# Side-chain replacements in a minibinder against cyanophage Pam3 gp18

The target is a cyanophage baseplate protein from an unclassified member of the Caudoviricetes, annotated as containing a Pam3 plug gp18 domain. The sequence may represent only one domain.

Target sequence: MAQYLKIDLVEKYNNSYSVILEEVEYRIEIKYNRRNDGWYLSFYDPQTYDLDADDNSDSMILGGKKLMPNQNILWRSNDDRLPTGVLAPMDTTRSENPAPVSLDNLGTSKQYELIYFTRQQVIDSQDG

Starting binder, 82 residues: EYEFKDDADGEREYEDDDITVTATLTKIDEDDDGYSATFLILIKDKDGNYQRYNFKMRIDSLEDLDFAFSLGIFFARFLFEN

Structure prediction before any mutation:
Amino acid sequence: MAQYLKIDLVEKYNNSYSVILEEVEYRIEIKYNRRNDGWYLSFYDPQTYDLDADDNSDSMILGGKKLMPNQNILWRSNDDRLPTGVLAPMDTTRSENPAPVSLDNLGTSKQYELIYFTRQQVIDSQDG
Amino acid sequence: EYEFKDDADGEREYEDDDITVTATLTKIDEDDDGYSATFLILIKDKDGNYQRYNFKMRIDSLEDLDFAFSLGIFFARFLFEN
């Protein structure tokens, strides 16, 4: 039984969502950077995040991770507050040489969809 | 229980009634932040059609290659089913 979460982009450049991953709530920001045509994702503690504040650095759990094709954003994070699974922009076209994740190719029904999988789902899929 | 050794076979296979997925470790690059492992993923369906692509993943140590293989095969199965 696969359990995954798609995160839709509603705004063109800056997106902020509350999401629940493995029964824990997070605030996620997904922001576009025009200089390098790339998307960056940050995790925040929803208990201390202030929608009206200009600066939420005190609430930040994981900051400014560039979205790369099929790469786990959560790798090397040592913060116990983060989930243990895989959060990645998945290349639904399975291109041999995938284009970078960019302004127009991330989102629902686009080349890259942002999807979360639990670590156990990944481990169980390989179990002999 | 199967246990993969670092640098041993460099290849892992999953098979069921609908598909065969082969993940072959083709490249490891080391940098200041760890390793970048590249796998060639081959998907064969029950009709004999083939798809192949590269799957690249960062890992902290070579002991993580077992999980990287598992993730590569998992992504292939997930995308094939959806």
């Amino acid at each position: 039984m696969a359990q995954y979460l798609k995160i839709d982009l509603v705004e063109k450049y800056n997106n902020s969502y509350s999401v629940i991953l493995e029964e824990v709530e997070y605030r996620i920001e997904i922001k576009y950077n025009r200089r390098n045509d790339g998307w960056y994702l940050s995790f925040y503690d929803p208990q201390t995040y202030d929608l009206d504040a200009d600066d939420n650095s005190d609430s930040m759990i994981l900051g400014g991770k560039k979205l790369m094709p099929n790469q786990n954003i959560l790798w090397r994070s040592n913060d116990d507050r983060l989930p243990t699974g895989v959060l990645a922009p998945m290349d639904t076209t399975r291109s041999e040489n995938p284009a970078p994740v960019s302004l127009d190719n991330l989102g629902t029904s686009k080349q890259y969809e942002l999807i979360y999988f639990t670590r156990q789902q990944v481990i169980d899929s390989q179990d002999g | 229980e199967y246990e993969f050794k670092d640098d041993a076979d460099g290849e892992r296979e999953y098979e069921d009634d609908d598909i065969t997925v082969t993940a072959t470790l083709t490249k490891i690059d080391e940098d200041d932040d760890g390793y970048s492992a590249t796998f060639l993923i081959l998907i064969k369906d029950k009709d004999g059609n083939y798809q192949r692509y590269n799957f690249k993943m960062r890992i902290d140590s070579l002991e993580d290659l077992d999980f990287a293989f598992s993730l590569g095969i998992f992504f292939a199965r997930f995308l094939f089913e959806n």

The site on the target comprises a strand surface bearing Y4, V86, M90, I115 and F117, a C-terminal helix around V122 and S125, and loops carrying N70, W75, R76 and R94. The starting binder meets it mainly through its first helix and fourth strand. All structures and binding effects described here are computed, and none is measured. Each mutant is made from, and compared with, the best design so far, called the working design. Replacements always refer to the binder.

1. In K56Y/F78Y, strand residue K56 initially grazes target N70 and Q71, and helix residue F78 rests on target Y4, I115 and F117. Predicted affinity is maintained. Y56 lies against target Q71, while Y78 keeps the same three partners, as suits an exchange of similar rings. The starting binder remains the working design.

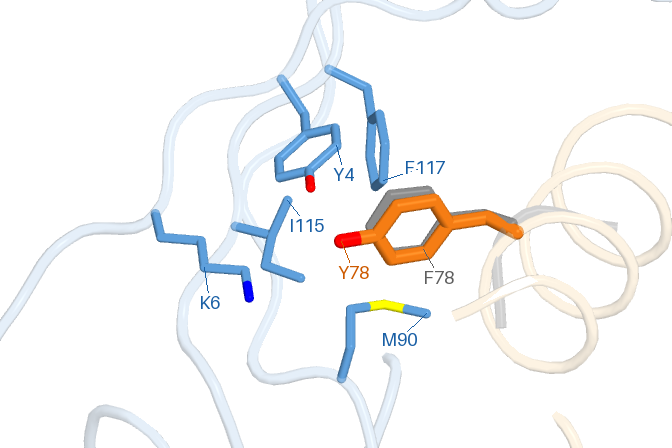
F78Y beside target Y4, K6, I115 and F117, with the old side chain gray, the new one orange and target residues blue. Throughout, dashed lines are the polar contacts of just the one model drawn; the text follows the consensus of the predictions, so the two can differ.

2. E13V/I43V/F74T alters two strand residues and one in the helix. E13 skims target Q126, I43 contacts target R94, and F74 lies against target F117, Q121, V122 and S125. With these replacements, binding is predicted to improve. Neither valine makes a steady contact, but T74 still meets target F117 and V122 and hydrogen-bonds to S125. Binder Y14 also reaches target S125, and binder D64 forms a salt bridge with target R76. A small hydroxyl-bearing residue may suit this partly polar spot, although its share of the gain is not isolated. All three replacements are carried forward.

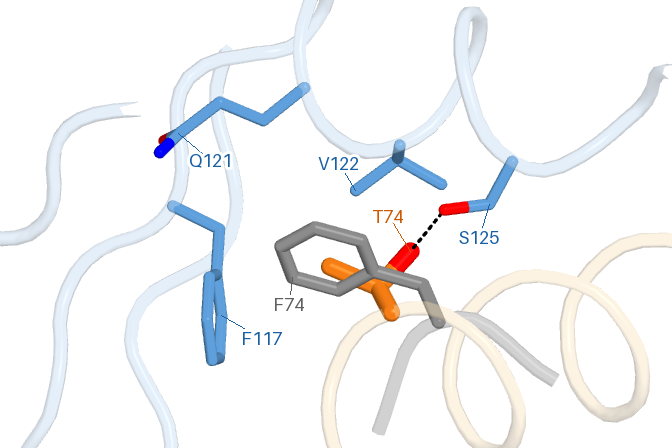
F74T with target F117, Q121, V122 and S125.

3. Y14N/I73Q replaces a strand residue and a helix residue that both rest on target S125. The model suggests that affinity ends up lower than before. N14 hydrogen-bonds to the target backbone at D124 and S125, but Q73 makes little contact, and binder R77 loses its hydrogen bond to target S125. The new polar bonds apparently fail to make up for the lost packing. The mutant is discarded.

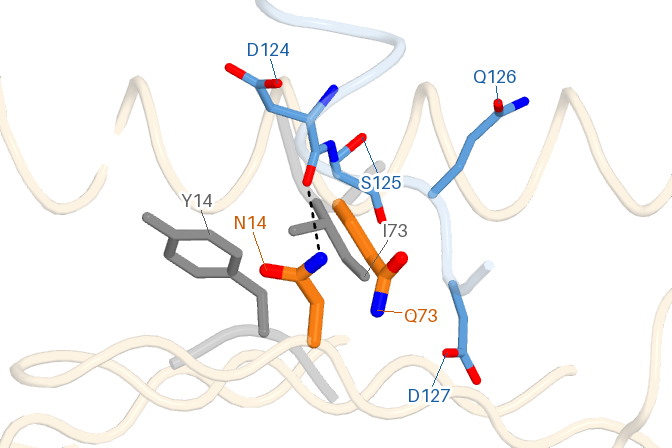
Y14N/I73Q with target D124, S125, Q126 and D127.

4. Y14N/D64W changes Y14, which lies on target S125, and helix residue D64, which touches target W75 and pairs with R76. This binder will likely bind the target worse. It cannot be placed reliably, so its contacts are unknown. A bulky neutral ring cannot reproduce the salt bridge, but Y14N may be equally responsible. Neither replacement is kept.

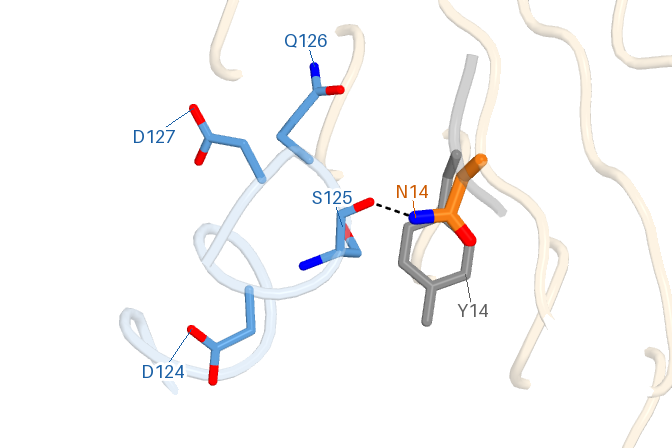
Y14N with target D124, S125, Q126 and D127.

5. L71H/F75H/L79A acts on three successive turns of the helix. On the target, V86 and F117 meet the leucine at 71, M90, D91 and F117 meet the phenylalanine, and T92 and R94 meet the leucine at 79. Predicted affinity decreases sharply, and no dependable arrangement of the complex emerges. Two polar histidines and a short alanine probably dismantle the hydrophobic face that covers the target strands. The working design is unchanged.

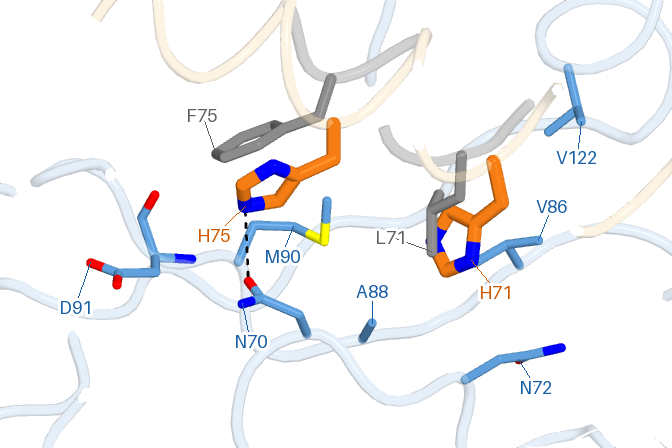
L71H and F75H with target N70, V86, A88, M90, D91 and V122.

6. In F67D/F78Y, the original helix residue F67 contacts target W75, V86 and V122, and F78 contacts target Y4, I115 and F117. If the pair is introduced, binding is expected to improve. D67 retains only target W75, while Y78 keeps its partners and adds a hydrogen bond to target K6. Binder R58 gains a backbone hydrogen bond to target Q71, and binder I59 reaches target W75. Since F78Y was also in the neutral mutant 1, F67D may matter here, perhaps by letting the neighboring strand settle closer. Both replacements join the working design.

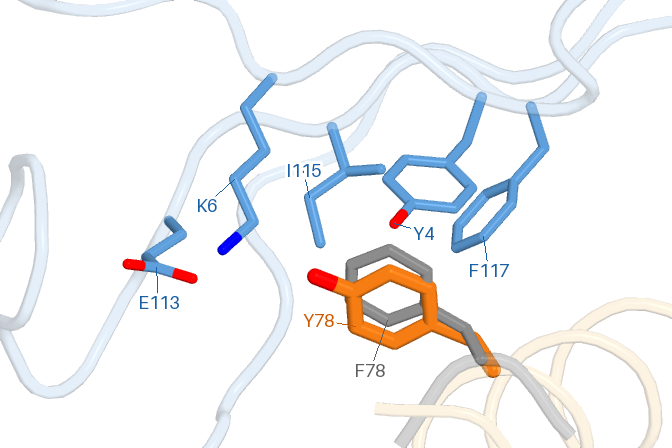
F78Y with target Y4, K6, E113, I115 and F117.

7. Y53K/D64M removes a strand tyrosine lying against target R94 and the aspartate that meets target W75 and R76. The model puts affinity below that of the working design. K53 scarcely reaches target R94, and M64 keeps target W75 without the salt bridge. An aromatic ring is plausibly a better neighbor for arginine than another positive charge, though either loss could explain the result. The pair is dropped.

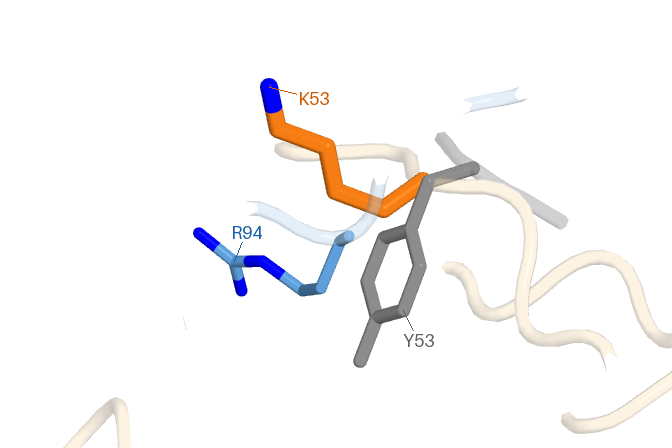
Y53K with target R94.

8. K56Y is tested alone, at a point where K56 touches target P98 and makes a backbone hydrogen bond to target N70. The binder will likely bind the target better. Y56 has the same partners, so the contacts do not explain the gain, although a flat ring may fit proline better than a flexible lysine does. The contrast with mutant 1, where this strand residue had different neighbors, suggests that context matters. K56Y is retained.

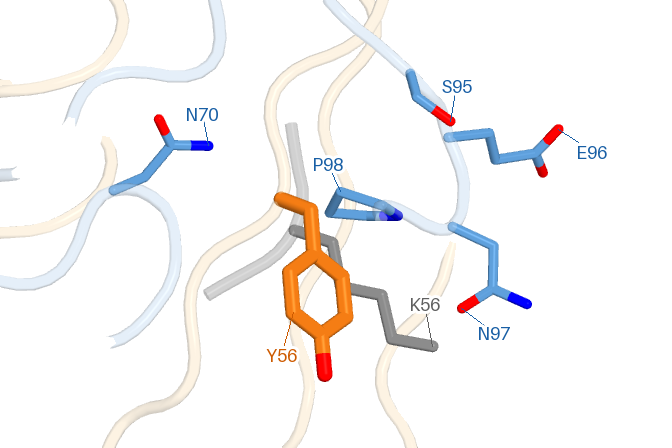
K56Y with target N70, E96, N97 and P98.

9. Y53R/R77K changes Y53, which rests on target R94, and helix residue R77, which hydrogen-bonds to target S125. Predicted affinity decreases. R53 bonds to the target backbone at D91 and T93 but brings its positive charge close to R94. K77 bonds to the backbone of target S125, while binder Y14 and T74 lose their interactions with that serine. Charge repulsion would fit both this mutant and mutant 7, but neither tests position 53 alone. The working design stays as it is.

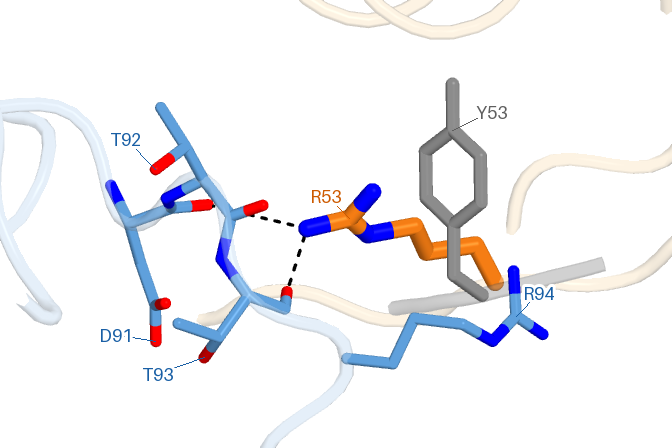
Y53R with target D91, T92, T93 and R94.

10. F75I/R77K replaces two helix residues, F75 against target M90 and D91, and R77 bonded to target S125. With this pair, binding is predicted to weaken greatly. I75 meets target N70 and M90, and K77 preserves the hydrogen bond. However, binder L71 loses target M90 and F117, and binder Y56 loses its backbone bond to target N70. The drop exceeds that of the other R77K mutant, hinting that a branched aliphatic residue cannot fill the space of the ring at 75. Both replacements are discarded.

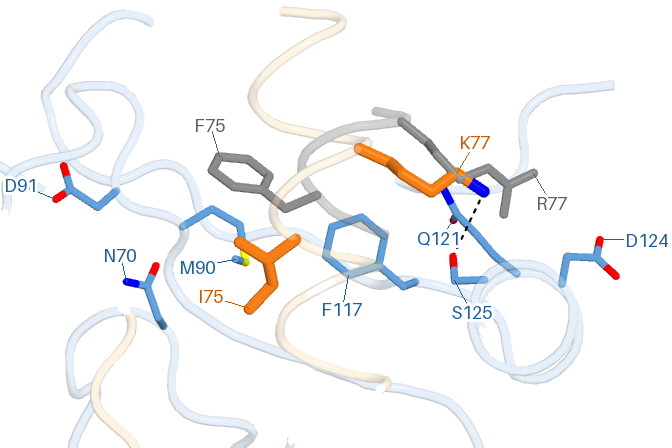
F75I/R77K with target N70, M90, D91, F117 and S125.

11. F55I/Y56R alters adjacent strand residues. F55 contacts target N70, and Y56 touches target P98 and bonds to N70 through the backbone. The model leaves affinity about where it was. Both new residues preserve these interactions, and R56 also meets target E96 and hydrogen-bonds to N97. Binder R58 gains a backbone bond with target P69, while binder M57 trades target W75 for N70. The extra contacts bring no evident benefit, and the mutant is not adopted.

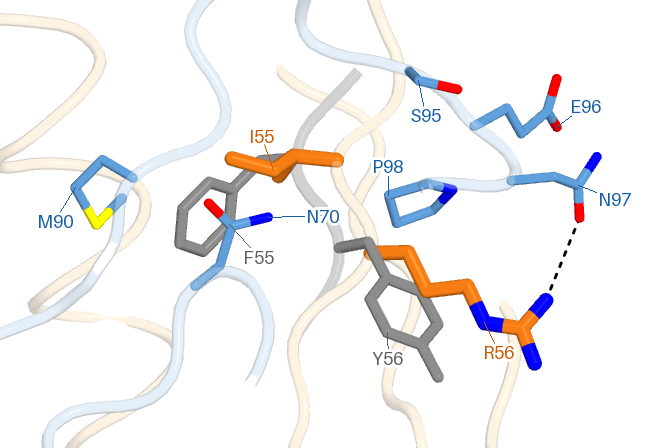
F55I/Y56R with target N70, E96, N97 and P98.

12. In N54S/S70I, strand residue N54 initially touches target E96, and helix residue S70 both touches and hydrogen-bonds to target Q126. This binder will likely bind the target better. S54 stays on target E96, I70 lies against target Q126 without the hydrogen bond, and binder Y78 regains its bond to target K6. Isoleucine offers more nonpolar surface and generally suits a helix better than serine, which may outweigh the lost bond, though N54S could also contribute. Both are carried forward.

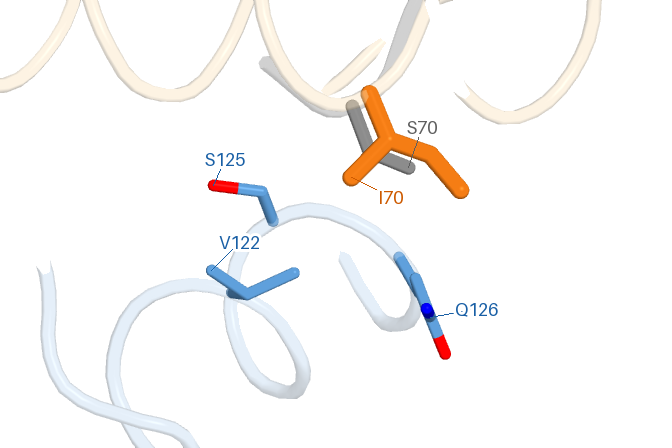
S70I with target V122, S125 and Q126.

13. R58A shortens a strand residue that makes a backbone hydrogen bond to target Q71. Predicted affinity decreases. A58 keeps that bond and touches target M68, while binder D67 loses a hydrogen bond to target W75. The local contacts explain little, and the arginine may act indirectly, by supporting nearby binder residues. R58 is kept.

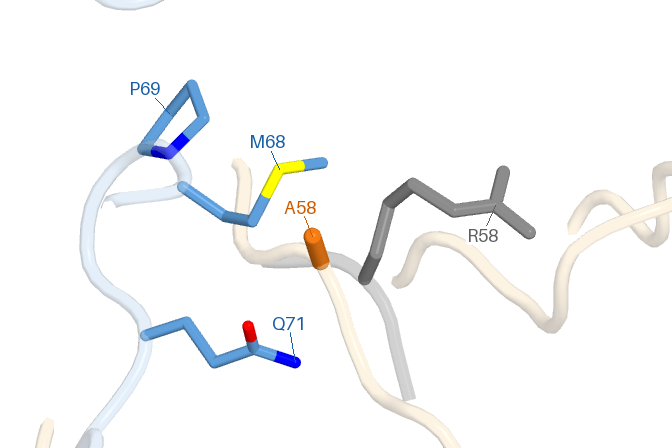
R58A with target M68, P69 and Q71.

14. Y14I/E15Y changes two residues in the first strand. Y14 rests on target S125 and G128, and E15 just brushes target G128. If the pair is introduced, binding is expected to weaken greatly. I14 meets target S125 and D127, Y15 finds no lasting partner, and binder R77 loses a hydrogen bond to the backbone of target Q121. Together with mutants 3 and 4, this suggests that the target's C-terminal end prefers a broad ring at binder position 14, although each mutant carries a second change. The pair is not kept.

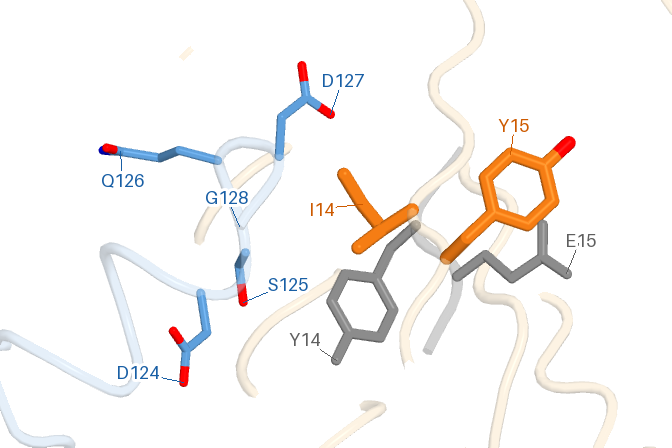
Y14I/E15Y with target S125, Q126, D127 and G128.

15. Y78F removes the hydroxyl from a ring that contacts target Y4, I115 and F117 and hydrogen-bonds to K6. The model suggests that affinity stays about the same. F78 keeps the packing and adds target A2, while the bond to target K6 disappears, as does one from binder N82 to target Y4. The ring therefore seems to matter more than its hydroxyl, consistent with mutant 1. The working design retains Y78.

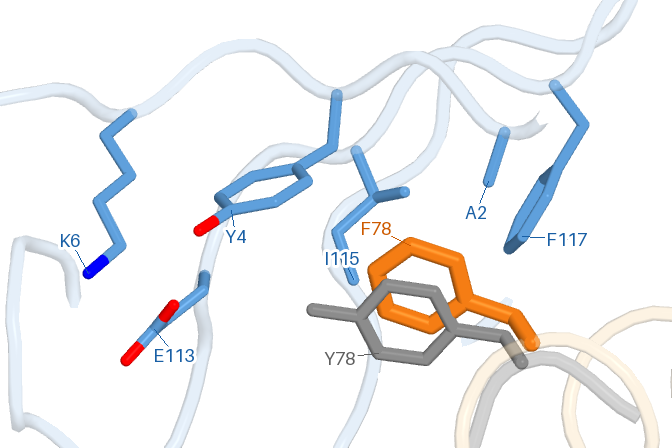
Y78F with target A2, Y4, K6, I115 and F117.

16. F55R/Y56D puts charges in place of F55, which touches target N70, and Y56, which meets target N70 and P98. The binder will likely bind the target worse. R55 leaves target N70 to form a salt bridge with D91 and hydrogen bonds to the backbone of T93 and S95. D56 keeps the backbone bond but loses target P98, and binder M57 and R58 both lose target Q71. The new polar interactions probably do not repay the disturbed packing along this strand. The mutant is discarded.

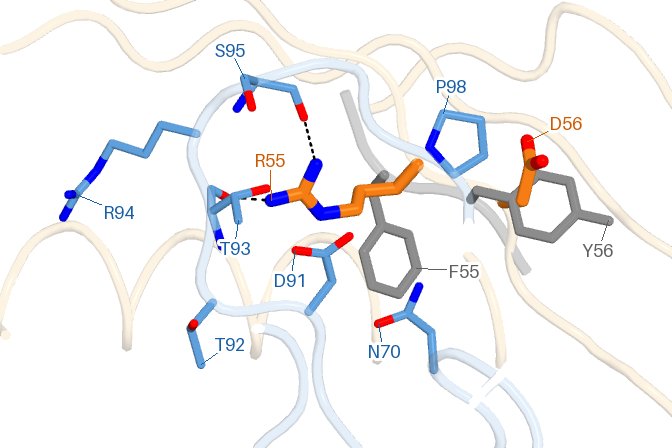
F55R/Y56D with target N70, D91, T93, S95 and P98.

17. F55I/L79F changes F55, against target N70, and L79, near the end of the helix against target R94. Predicted affinity increases. I55 stays on target N70, while F79 spans target M90, T92 and R94. Binder Y56 gains target P69, and binder L71 gives up target M90. The larger ring plausibly fills more of the space beside the methionine and arginine. F55I was also in the neutral mutant 11, which points toward L79F without isolating it. Both replacements are adopted.

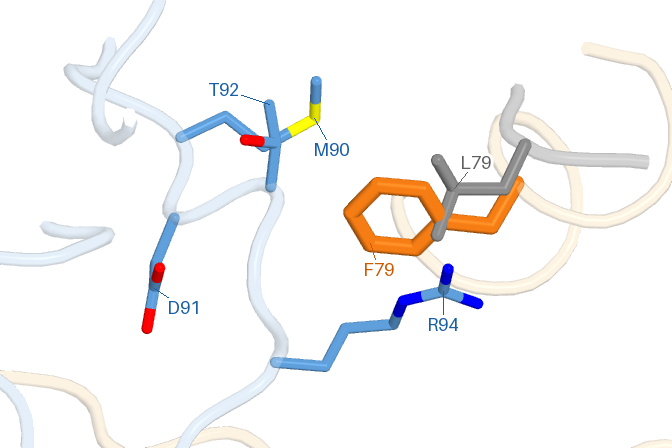
L79F with target M90, D91, T92 and R94.

Mutant 17 is the best design overall, carrying E13V/I43V/N54S/F55I/K56Y/F67D/S70I/F74T/F78Y/L79F. It is predicted to bind far better than the starting binder, and its interface is modelled with confidence.

Final binder: EYEFKDDADGERVYEDDDITVTATLTKIDEDDDGYSATFLILVKDKDGNYQRYSIYMRIDSLEDLDDAFILGITFARYFFEN

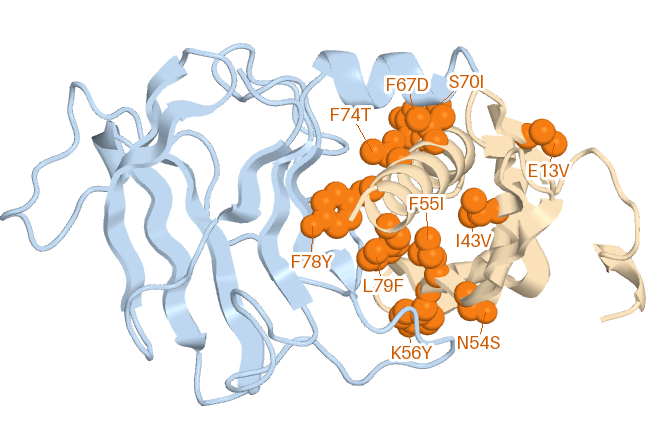
The whole final complex, with the target pale blue, the binder pale orange and side chains that differ from the start as orange spheres.

The predictions favor a hydrophobic binder helix laid across target V86, M90, I115 and F117, with leucine at binder position 71, phenylalanine at 75 and 79, and either phenylalanine or tyrosine at 78. Around target S125 and Q126, they favor a mixture of packing from binder Y14, I70 and I73 and hydrogen bonding from binder T74 and R77. Along the target loops, they favor a strand that makes backbone bonds to target P69 and N70, with binder Y53 against target R94, a nonpolar residue at 55, tyrosine or possibly arginine at 56, and arginine at 58. Target W75 is met by binder M57 and I59 and by the aspartates at 64 and 67.

The predictions disfavor polar or smaller residues on the helix's hydrophobic face at 71, 75 and 79, positive charge beside target R94, and replacement of binder Y14, R58 or D64, although most of these inferences rest on combined replacements. Added hydrogen bonds and salt bridges tend not to improve predicted binding when they come at the cost of existing packing.